Client: The target is a DUF2783 domain-containing protein from Pseudomonadota, possibly just one domain of it. Its site is a helical stretch, the loop that follows and the start of the next helix, and the binder is an antibody Fv.

Target sequence: MLNTQPNIDRFDDFYEALLGAHQALDTAESHALNARLVLLLANHIGDLGVLREALDAARRDEVPTGRVSPA

Starting design: VH: QVQLVQSGAEVKKPGSSVKVSCKASGGSFSDLIISWVRQAPGQGLEYLGYINGYDDRIRYNQKFKGRVTITADKSTSTAYMELSSLRSEDTAVYYCARSPYGIFGSSTFDYWGQGTMVTVSS VL: DVVMTQSPLSLPVTLGQPASISCRSSQSLLLFGRDNLLYWFQQRPGQSPRRLIYKASNRDSGVPDRFSGSGSGTDFTLKISRVEAEDVGVYYCMQALDAPYTFGQGTKLEIK

Predicted starting complex, target first:
Amino acid sequence: MLNTQPNIDRFDDFYEALLGAHQALDTAESHALNARLVLLLANHIGDLGVLREALDAARRDEVPTGRVSPA
Amino acid sequence: QVQLVQSGAEVKKPGSSVKVSCKASGGSFSDLIISWVRQAPGQGLEYLGYINGYDDRIRYNQKFKGRVTITADKSTSTAYMELSSLRSEDTAVYYCARSPYGIFGSSTFDYWGQGTMVTVSS
Amino acid sequence: DVVMTQSPLSLPVTLGQPASISCRSSQSLLLFGRDNLLYWFQQRPGQSPRRLIYKASNRDSGVPDRFSGSGSGTDFTLKISRVEAEDVGVYYCMQALDAPYTFGQGTKLEIK
Repeated sequence: MLNTQPNIDRFDDFYEALLGAHQALDTAESHALNARLVLLLANHIGDLGVLREALDAARRDEVPTGRVSPA
Repeated sequence: QVQLVQSGAEVKKPGSSVKVSCKASGGSFSDLIISWVRQAPGQGLEYLGYINGYDDRIRYNQKFKGRVTITADKSTSTAYMELSSLRSEDTAVYYCARSPYGIFGSSTFDYWGQGTMVTVSS
Repeated sequence: DVVMTQSPLSLPVTLGQPASISCRSSQSLLLFGRDNLLYWFQQRPGQSPRRLIYKASNRDSGVPDRFSGSGSGTDFTLKISRVEAEDVGVYYCMQALDAPYTFGQGTKLEIK
């Protein structure tokens, strides 16, 4: 089951790393980076049920977490 | 002390090339993005492109692609911008600006060089 | 390319009075729903640009607190609560969301 509650102890550190990875990119480069990141994270999760729940939640854009939500 | 020191003013003929240097001190060049921005007399600022000292990425503003070449020598912490096929409208002050890599929000163009005047006249 | 539009382009101000500069972008500068990649620079006569504000509203170290930035998405504002003689110069906004980075046309601030 997908966890939609805060789950990253040092979220601001992760967010700063994510922001830094986008430095000096154009829009096409940023989209490509995010796509690769999604696939890397999805592979680490390794559970199609959870991944389908995540896709559904992302499409609804109505699941507030209080944190930056990945696209 | 963080400093960006640029090479001196140049006077060039149309059709020639100019190469401006920007020496970074006060840190590791491998931690920096060095960007180039120009300003024609009495005009605004125009972005030319960058070199990323961390991953060696180089990107150009498409308006200047084919005429601008950006390079670096990491051993001397120096970035270079070369503009070829010079025209009178390339007369401008050329600036370098730095952005420490990995700290996007607060790092962007946090320091600028003193500028290099390039005058293109017949 | 993201088009940055400033207004006014010329801003005469009486000493001690407030000043306000508008910057509008052709697309949202909001990244990850959280950070606006909008920057303000000051260029005093004969000098290199100096960064004043990063990420729309964050004042750089050494910048007087009479300077403030606000706005989100496509509409941004730089305010000077009380103009001083040393504030004379040209002010530029810049976006850093979509390379190549682009600047507004500049706003020339003068004491009248």

Consultant: All the structures here are predictions, and every effect on binding is computed from them rather than measured. HC and LC mark the binder's heavy and light chains, each numbered sequentially rather than by an antibody scheme. Each step is compared with the template, meaning the best design so far.

Client: I'll begin with LC p.Ala99Gln, in CDR-L3. The alanine rests against target Asp26 and shares a backbone hydrogen bond with target Leu25. What happens?

Consultant: The substitution is favored by the calculation and enters the template. Glutamine hydrogen-bonds to the backbone of target Ala24 and lies along Ala24, Leu25 and Asp26, while HC Arg57 gains contact with target Leu25. A longer polar side chain probably covers this loop more fully.

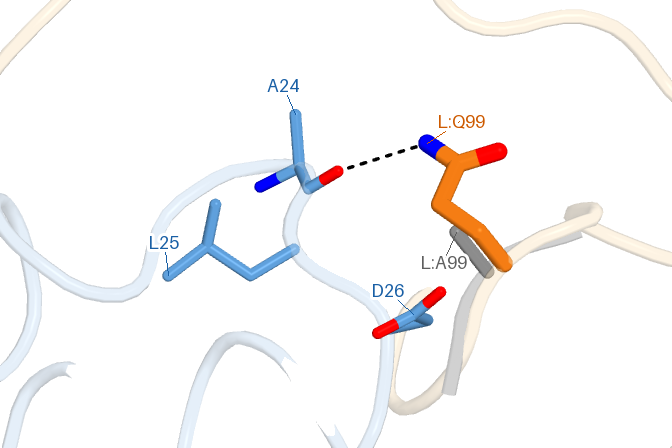
LC p.Ala99Gln is shown with the old side chain in gray, the new one in orange, and target Ala24, Leu25 and Asp26 in blue. In every panel, a dashed line is a polar contact in that particular model; the description keeps to bonds found in a majority of the models.

Client: What about HC p.Arg57Met with LC p.Asp98Asn? The CDR-H2 arginine touches target Leu25 and forms a salt bridge with Glu29. The CDR-L3 aspartate touches target Asp26 and hydrogen-bonds to both the backbone and side chain of Thr27.

Consultant: The pair is predicted to be highly damaging. No reliable pose emerges, so new contacts cannot be described. Removing two charged groups that make polar bonds may be responsible, but their shares cannot be separated.

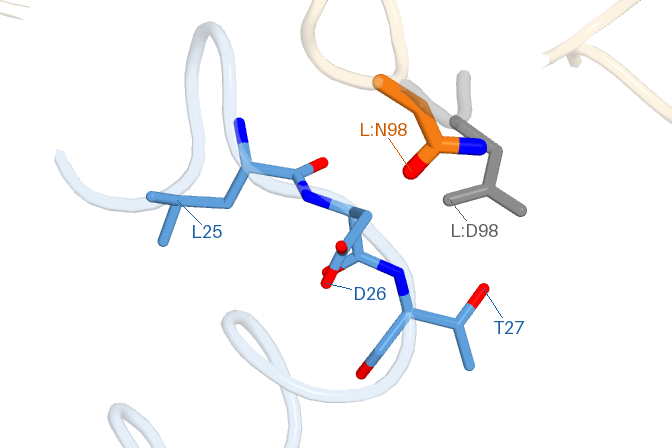
LC p.Asp98Asn is shown beside target Leu25, Asp26 and Thr27.

Client: And LC p.Gln99His? That glutamine spans target Ala24 through Asp26 and bonds to the Ala24 backbone.

Consultant: It scores below the template, so glutamine stays. Histidine makes only the contacts alanine had, and HC Arg57 parts from target Leu25. The rigid ring seems unable to follow the loop as the flexible amide does.

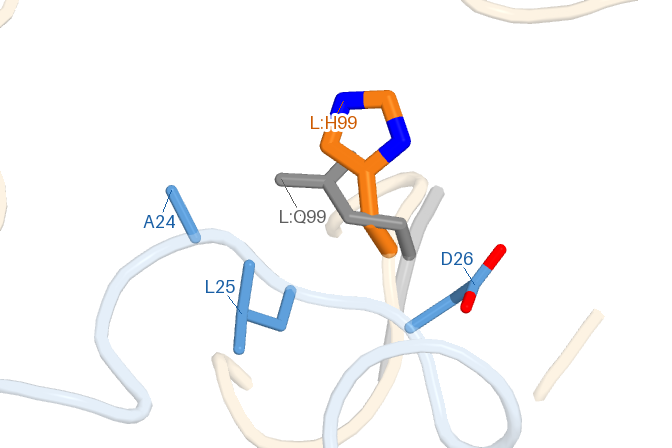
LC p.Gln99His appears with target Ala24, Leu25 and Asp26.

Client: This step pairs HC p.Tyr101Ile with LC p.Asp98Leu. The CDR-H3 tyrosine grazes target Gly20, Ala21 and Gln23, and the aspartate bonds to target Thr27.

Consultant: The calculation strongly disfavors them, and the complex cannot be modelled with confidence. Leucine's side chain cannot hydrogen-bond, which is a plausible cause, although the tyrosine change may contribute.

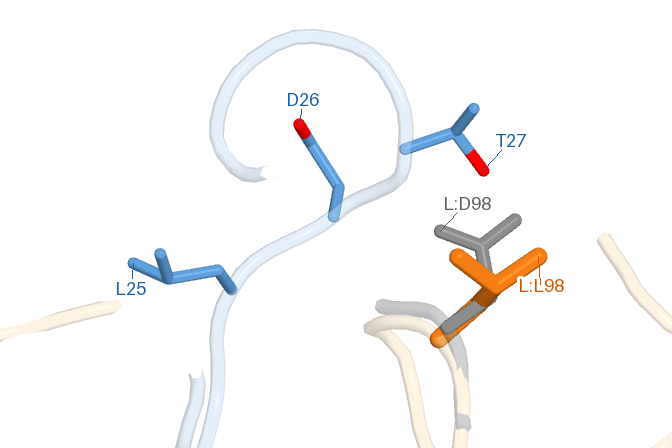
LC p.Asp98Leu is drawn with target Leu25, Asp26 and Thr27.

Client: How does HC p.Phe104Gly fare? This CDR-H3 phenylalanine leans on target Leu19.

Consultant: It is predicted to stabilize the complex and is carried forward. Glycine only skims target Glu16, Leu19, Gly20 and Gln23. However, HC Tyr101 now settles against target Gln23 and the HC Ile103 backbone bonds to it, though HC Ile33 loses touch with it. Removing the ring may let CDR-H3 fit better around that glutamine.

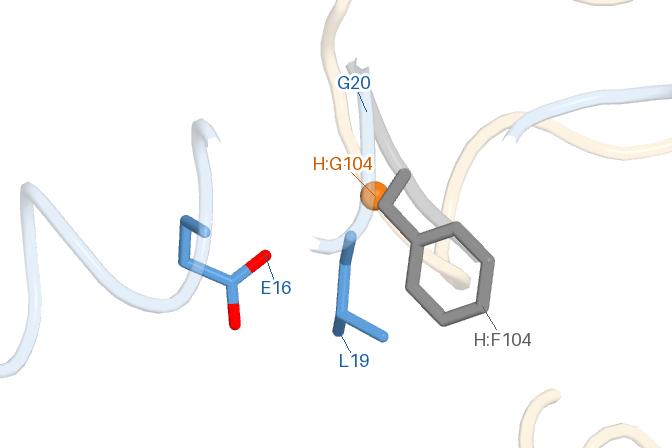
HC p.Phe104Gly is shown near target Glu16, Leu19 and Gly20.

Client: Next are HC p.Ser107Arg and LC p.Arg34Lys. The CDR-H3 serine hydrogen-bonds to target Gln23. The CDR-L1 arginine forms a salt bridge with target Asp12 and lies against Tyr15.

Consultant: Together they are predicted to be harmless, with no gain, so the template stands. The new arginine finds no lasting partner, lysine keeps only target Tyr15, and LC Gln99 loses its bond to target Ala24. The lost bonds may be dispensable, unless the two effects offset each other.

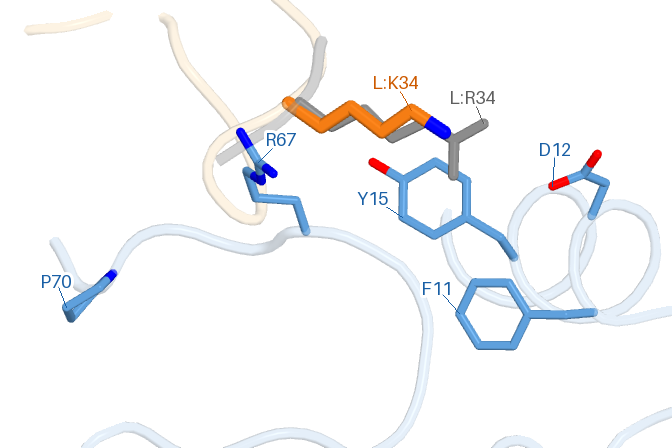
LC p.Arg34Lys appears with target Phe11, Asp12, Tyr15, Arg67 and Pro70.

Client: What of HC p.Ile103Ala, in CDR-H3, where the backbone bonds to target Gln23?

Consultant: It scores level with the template and is not adopted. Alanine lacks that bond and merely brushes target Glu16, suggesting that neither the bond nor the larger side chain adds much.

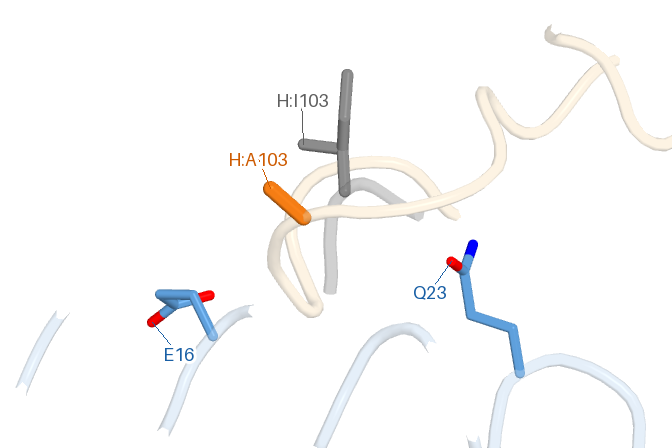
HC p.Ile103Ala is drawn with target Glu16 and Gln23.

Client: Now HC p.Gly53Leu comes with LC p.Leu31Ile. The CDR-H2 glycine has no consistent target contact, and the CDR-L1 leucine touches target Leu19.

Consultant: This pair is predicted to be advantageous, and both join the template. HC Leu53 also makes no consistent contact, and LC Ile31 still meets target Leu19. Target Gln23 regains HC Ile33 and loses its bond to HC Ile103. These contacts do not clearly explain the gain, and neither substitution can take the credit alone.

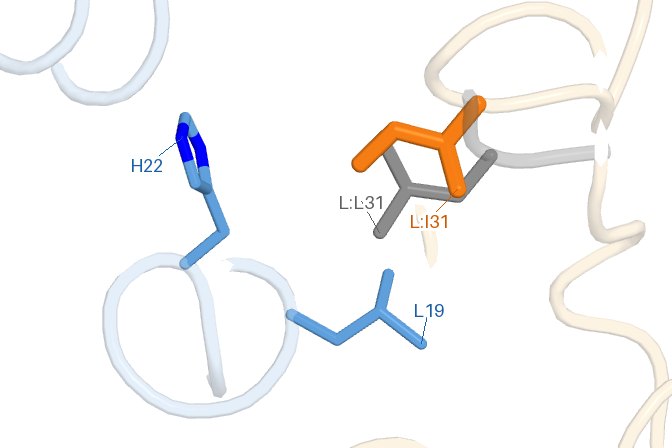
LC p.Leu31Ile is shown beside target Leu19 and His22.

Client: What does LC p.Arg34Ile do? The arginine pairs with target Asp12 and rests on Tyr15.

Consultant: It is predicted to be tolerated, leaving the template unchanged. Isoleucine gives up the salt bridge but stays against target Tyr15, so nonpolar contact with that ring probably matters more than charge.

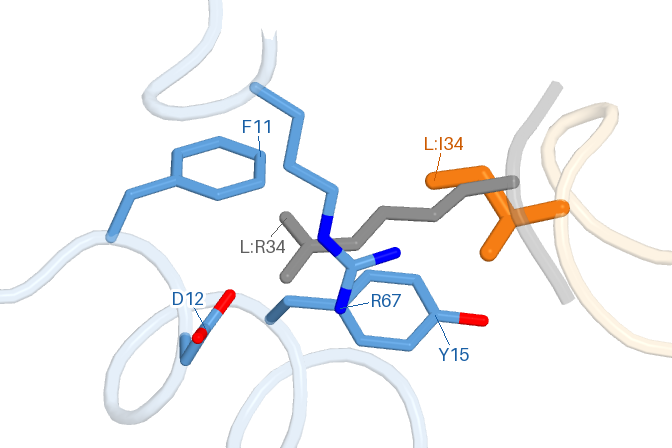
LC p.Arg34Ile appears with target Phe11, Asp12, Tyr15 and Arg67.

Client: And HC p.Gly104Lys, where glycine lightly touches target Glu16, Leu19, Gly20 and Gln23?

Consultant: The calculation has no real preference, so glycine remains. Lysine makes no persistent contact. HC Ile103 picks up target Ala17, HC Gly102 loses its bond to target Gln23, and HC Ser107 bonds to that glutamine through backbone instead. A flexible side chain can perhaps avoid the interface more easily than phenylalanine.

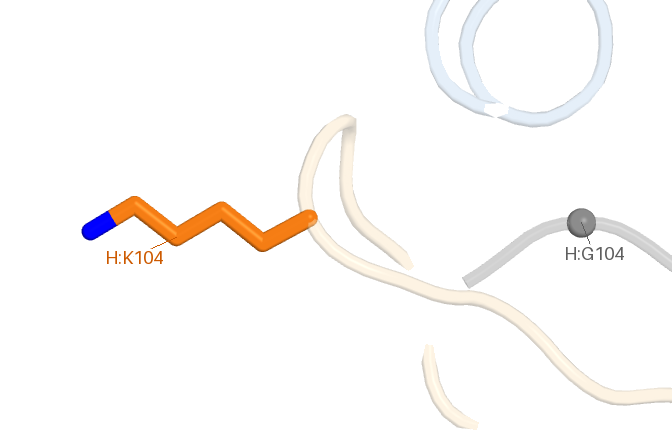
HC p.Gly104Lys is shown with the old binder laid onto the new pose and no target residue close enough to draw.

Client: How about LC p.Asp98Tyr alone? The aspartate contacts target Asp26 and hydrogen-bonds to Thr27.

Consultant: That scores far below the template. Tyrosine hardly reaches target Thr27, and the hydrogen bonds disappear. Among other shifts, LC Gln99 loses its packing and a backbone bond that it makes with target Leu25 in the template, and LC Asp35 nears the like-charged target Glu16. The bulky ring probably disrupts the fit along the loop.

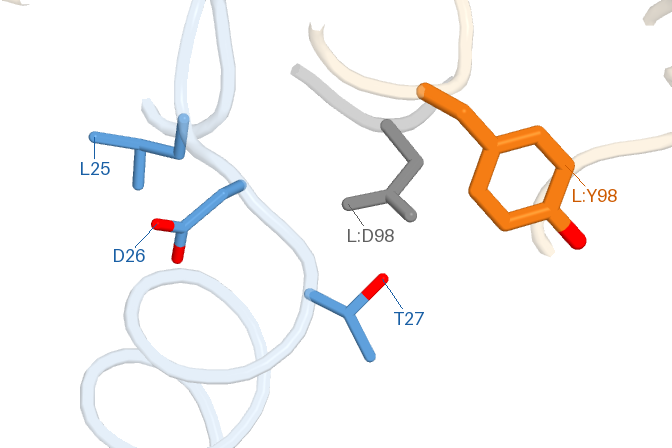
LC p.Asp98Tyr is drawn beside target Leu25, Asp26 and Thr27.

Client: What follows from HC p.Tyr101Phe? The tyrosine now sits against target Gln23.

Consultant: It is predicted to be harmless, but is not kept. Phenylalanine makes the same contact, while target Gln23 trades its HC Ile33 contact for a bond to the HC Ile103 backbone. The hydroxyl appears unnecessary.

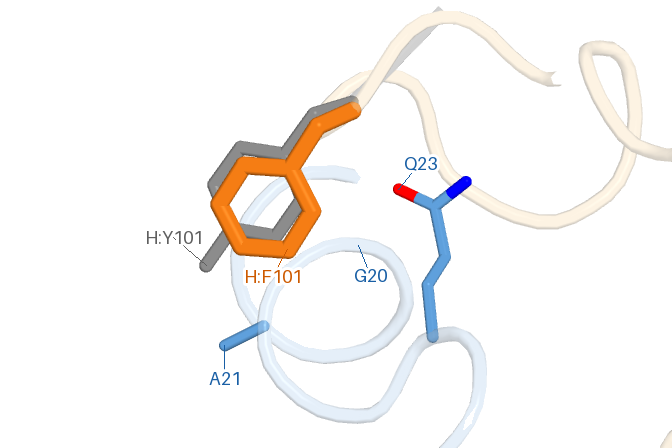
HC p.Tyr101Phe appears with target Gly20, Ala21 and Gln23.

Client: Consider LC p.Arg34Gly, again replacing the arginine that meets target Asp12 and Tyr15.

Consultant: This one is predicted to destabilize the complex. Glycine holds no steady contact. The LC Gly33 backbone bonds to target Arg67, but LC Phe32 leaves target Leu19, LC Gln99 loses its bond to target Leu25, and LC Asp35 approaches target Glu16. Since isoleucine manages without the salt bridge, lost packing against target Tyr15 is the likelier cause.

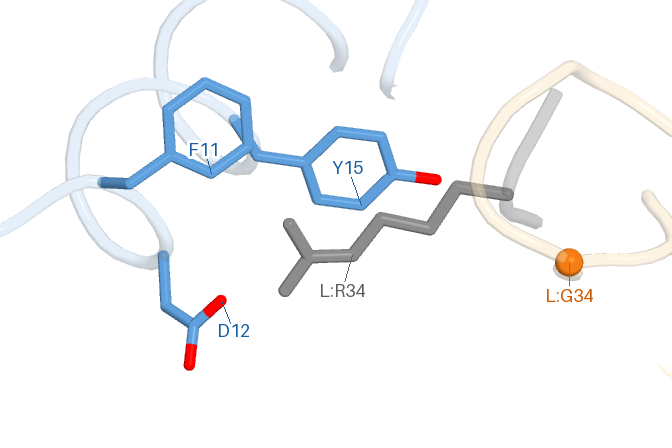
LC p.Arg34Gly is shown with target Phe11, Asp12 and Tyr15.

Client: What about HC p.Gly102Leu plus LC p.Asp35Glu? The CDR-H3 glycine bonds through its backbone to target Gln23. The CDR-L1 aspartate touches and hydrogen-bonds to target Tyr15.

Consultant: The combination is disfavored by the calculation. Leucine preserves the backbone bond. Glutamate still touches target Tyr15 but loses the hydrogen bond and sits near target Glu16. The missing bond and charge repulsion may explain the result, though leucine could share the blame.

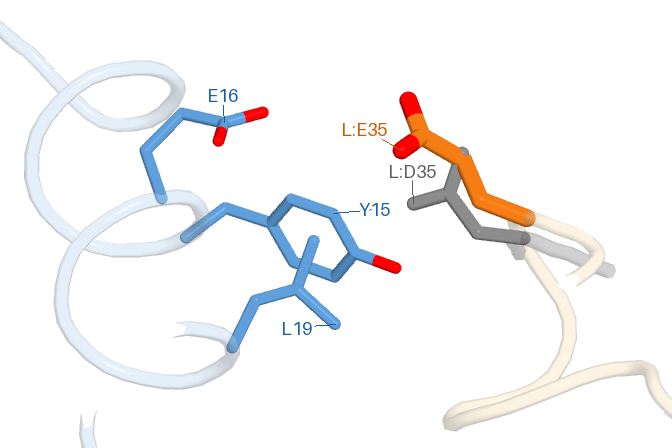
LC p.Asp35Glu is drawn with target Tyr15, Glu16 and Leu19.

Client: And LC p.Asp35Ala by itself, replacing that same partner of target Tyr15?

Consultant: It is predicted to be harmful. Alanine touches target Tyr15 and Leu19 and makes a backbone bond to Tyr15. Meanwhile, LC Ile31 loses target Leu19, HC Ile33 loses target Gln23, and LC Gln99 loses its bond to target Leu25. Aspartate's side-chain bond may help position the binder in a way a backbone bond cannot.

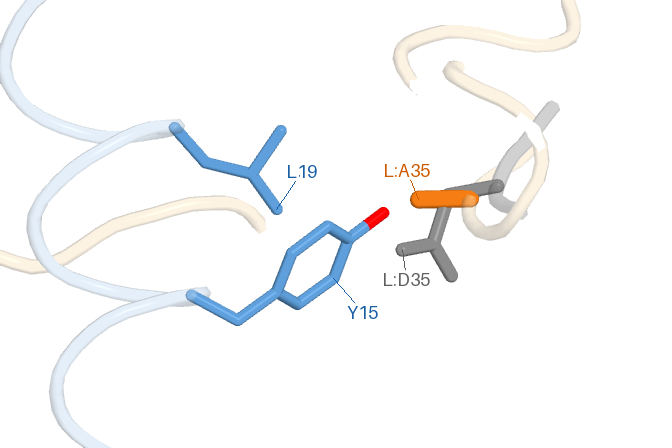
LC p.Asp35Ala appears beside target Tyr15 and Leu19.

Client: How does LC p.Arg34Val compare, given arginine's contacts with target Asp12 and Tyr15?

Consultant: It scores about even with the template, which keeps arginine. Valine lies against target Tyr15 and Arg67, and LC Ile31 gains target His22. Covering the tyrosine again seems sufficient.

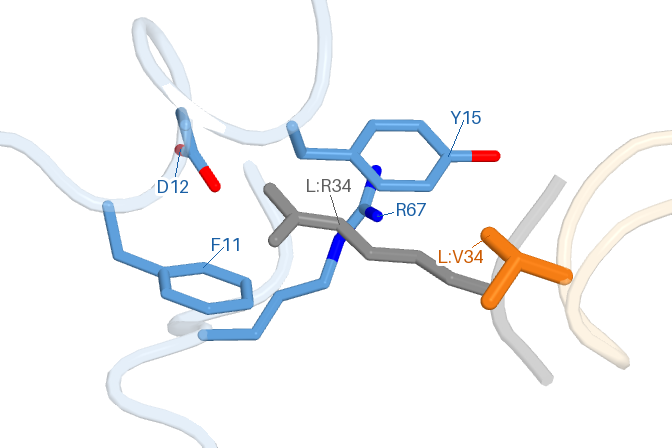
LC p.Arg34Val is shown with target Phe11, Asp12, Tyr15 and Arg67.

Client: What about LC p.Asp98His, at the aspartate that touches target Asp26 and bonds to Thr27?

Consultant: The calculation disfavors it. Histidine makes only glancing contact with target Thr27, and LC Gln99 loses its hold on target Leu25. A polar ring apparently cannot reproduce the small carboxylate's bonding geometry.

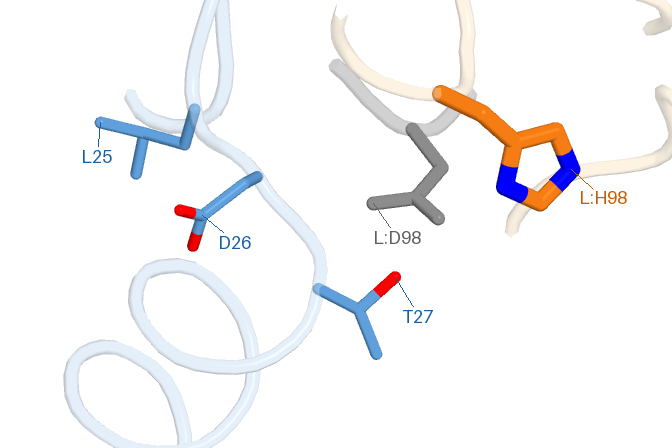
LC p.Asp98His is drawn with target Leu25, Asp26 and Thr27.

Client: Which design ranks highest overall?

Consultant: The one carrying HC p.Gly53Leu, HC p.Phe104Gly, LC p.Leu31Ile and LC p.Ala99Gln. It scores far above the start, with moderate confidence in its predicted interface.

Its sequence: VH: QVQLVQSGAEVKKPGSSVKVSCKASGGSFSDLIISWVRQAPGQGLEYLGYINLYDDRIRYNQKFKGRVTITADKSTSTAYMELSSLRSEDTAVYYCARSPYGIGGSSTFDYWGQGTMVTVSS VL: DVVMTQSPLSLPVTLGQPASISCRSSQSLLIFGRDNLLYWFQQRPGQSPRRLIYKASNRDSGVPDRFSGSGSGTDFTLKISRVEAEDVGVYYCMQALDQPYTFGQGTKLEIK

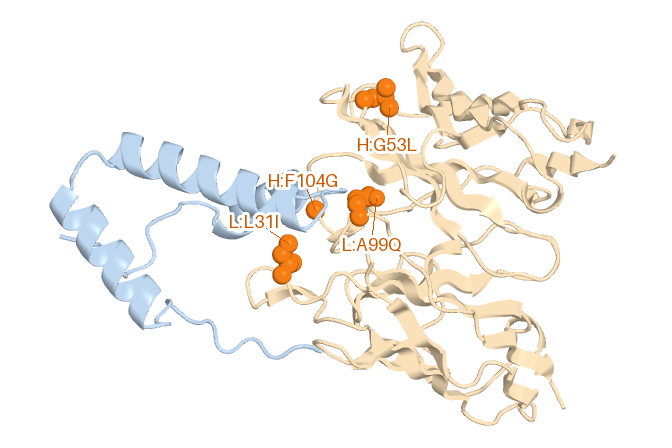
The whole final complex is shown with the target in pale blue, the binder in pale orange and side chains that differ from the start as orange spheres.

Client: So what does this target want from a binder?

Consultant: Along the target's loop, the predictions favor well-fitted polar side chains: LC Asp98 bonding to target Thr27, and LC Gln99 covering target Ala24 through Asp26. On the helix, they favor LC Asp35 bonding to target Tyr15, with a side chain at LC 34, charged or aliphatic, against the same ring. Around target Gln23, they favor a close-fitting CDR-H3, with glycine or lysine at HC 104 and either tyrosine or phenylalanine at HC 101.

The model also has HC Arg57 and HC Arg59 pairing with target Glu29, HC Tyr50 and LC Tyr101 bonding to target Ala24, and LC Ile31 and LC Phe32 covering target Leu19, though no step isolates their contributions. The predictions argue against rings at LC 98, histidine at LC 99, phenylalanine at HC 104, glycine at LC 34, and alanine or probably glutamate at LC 35.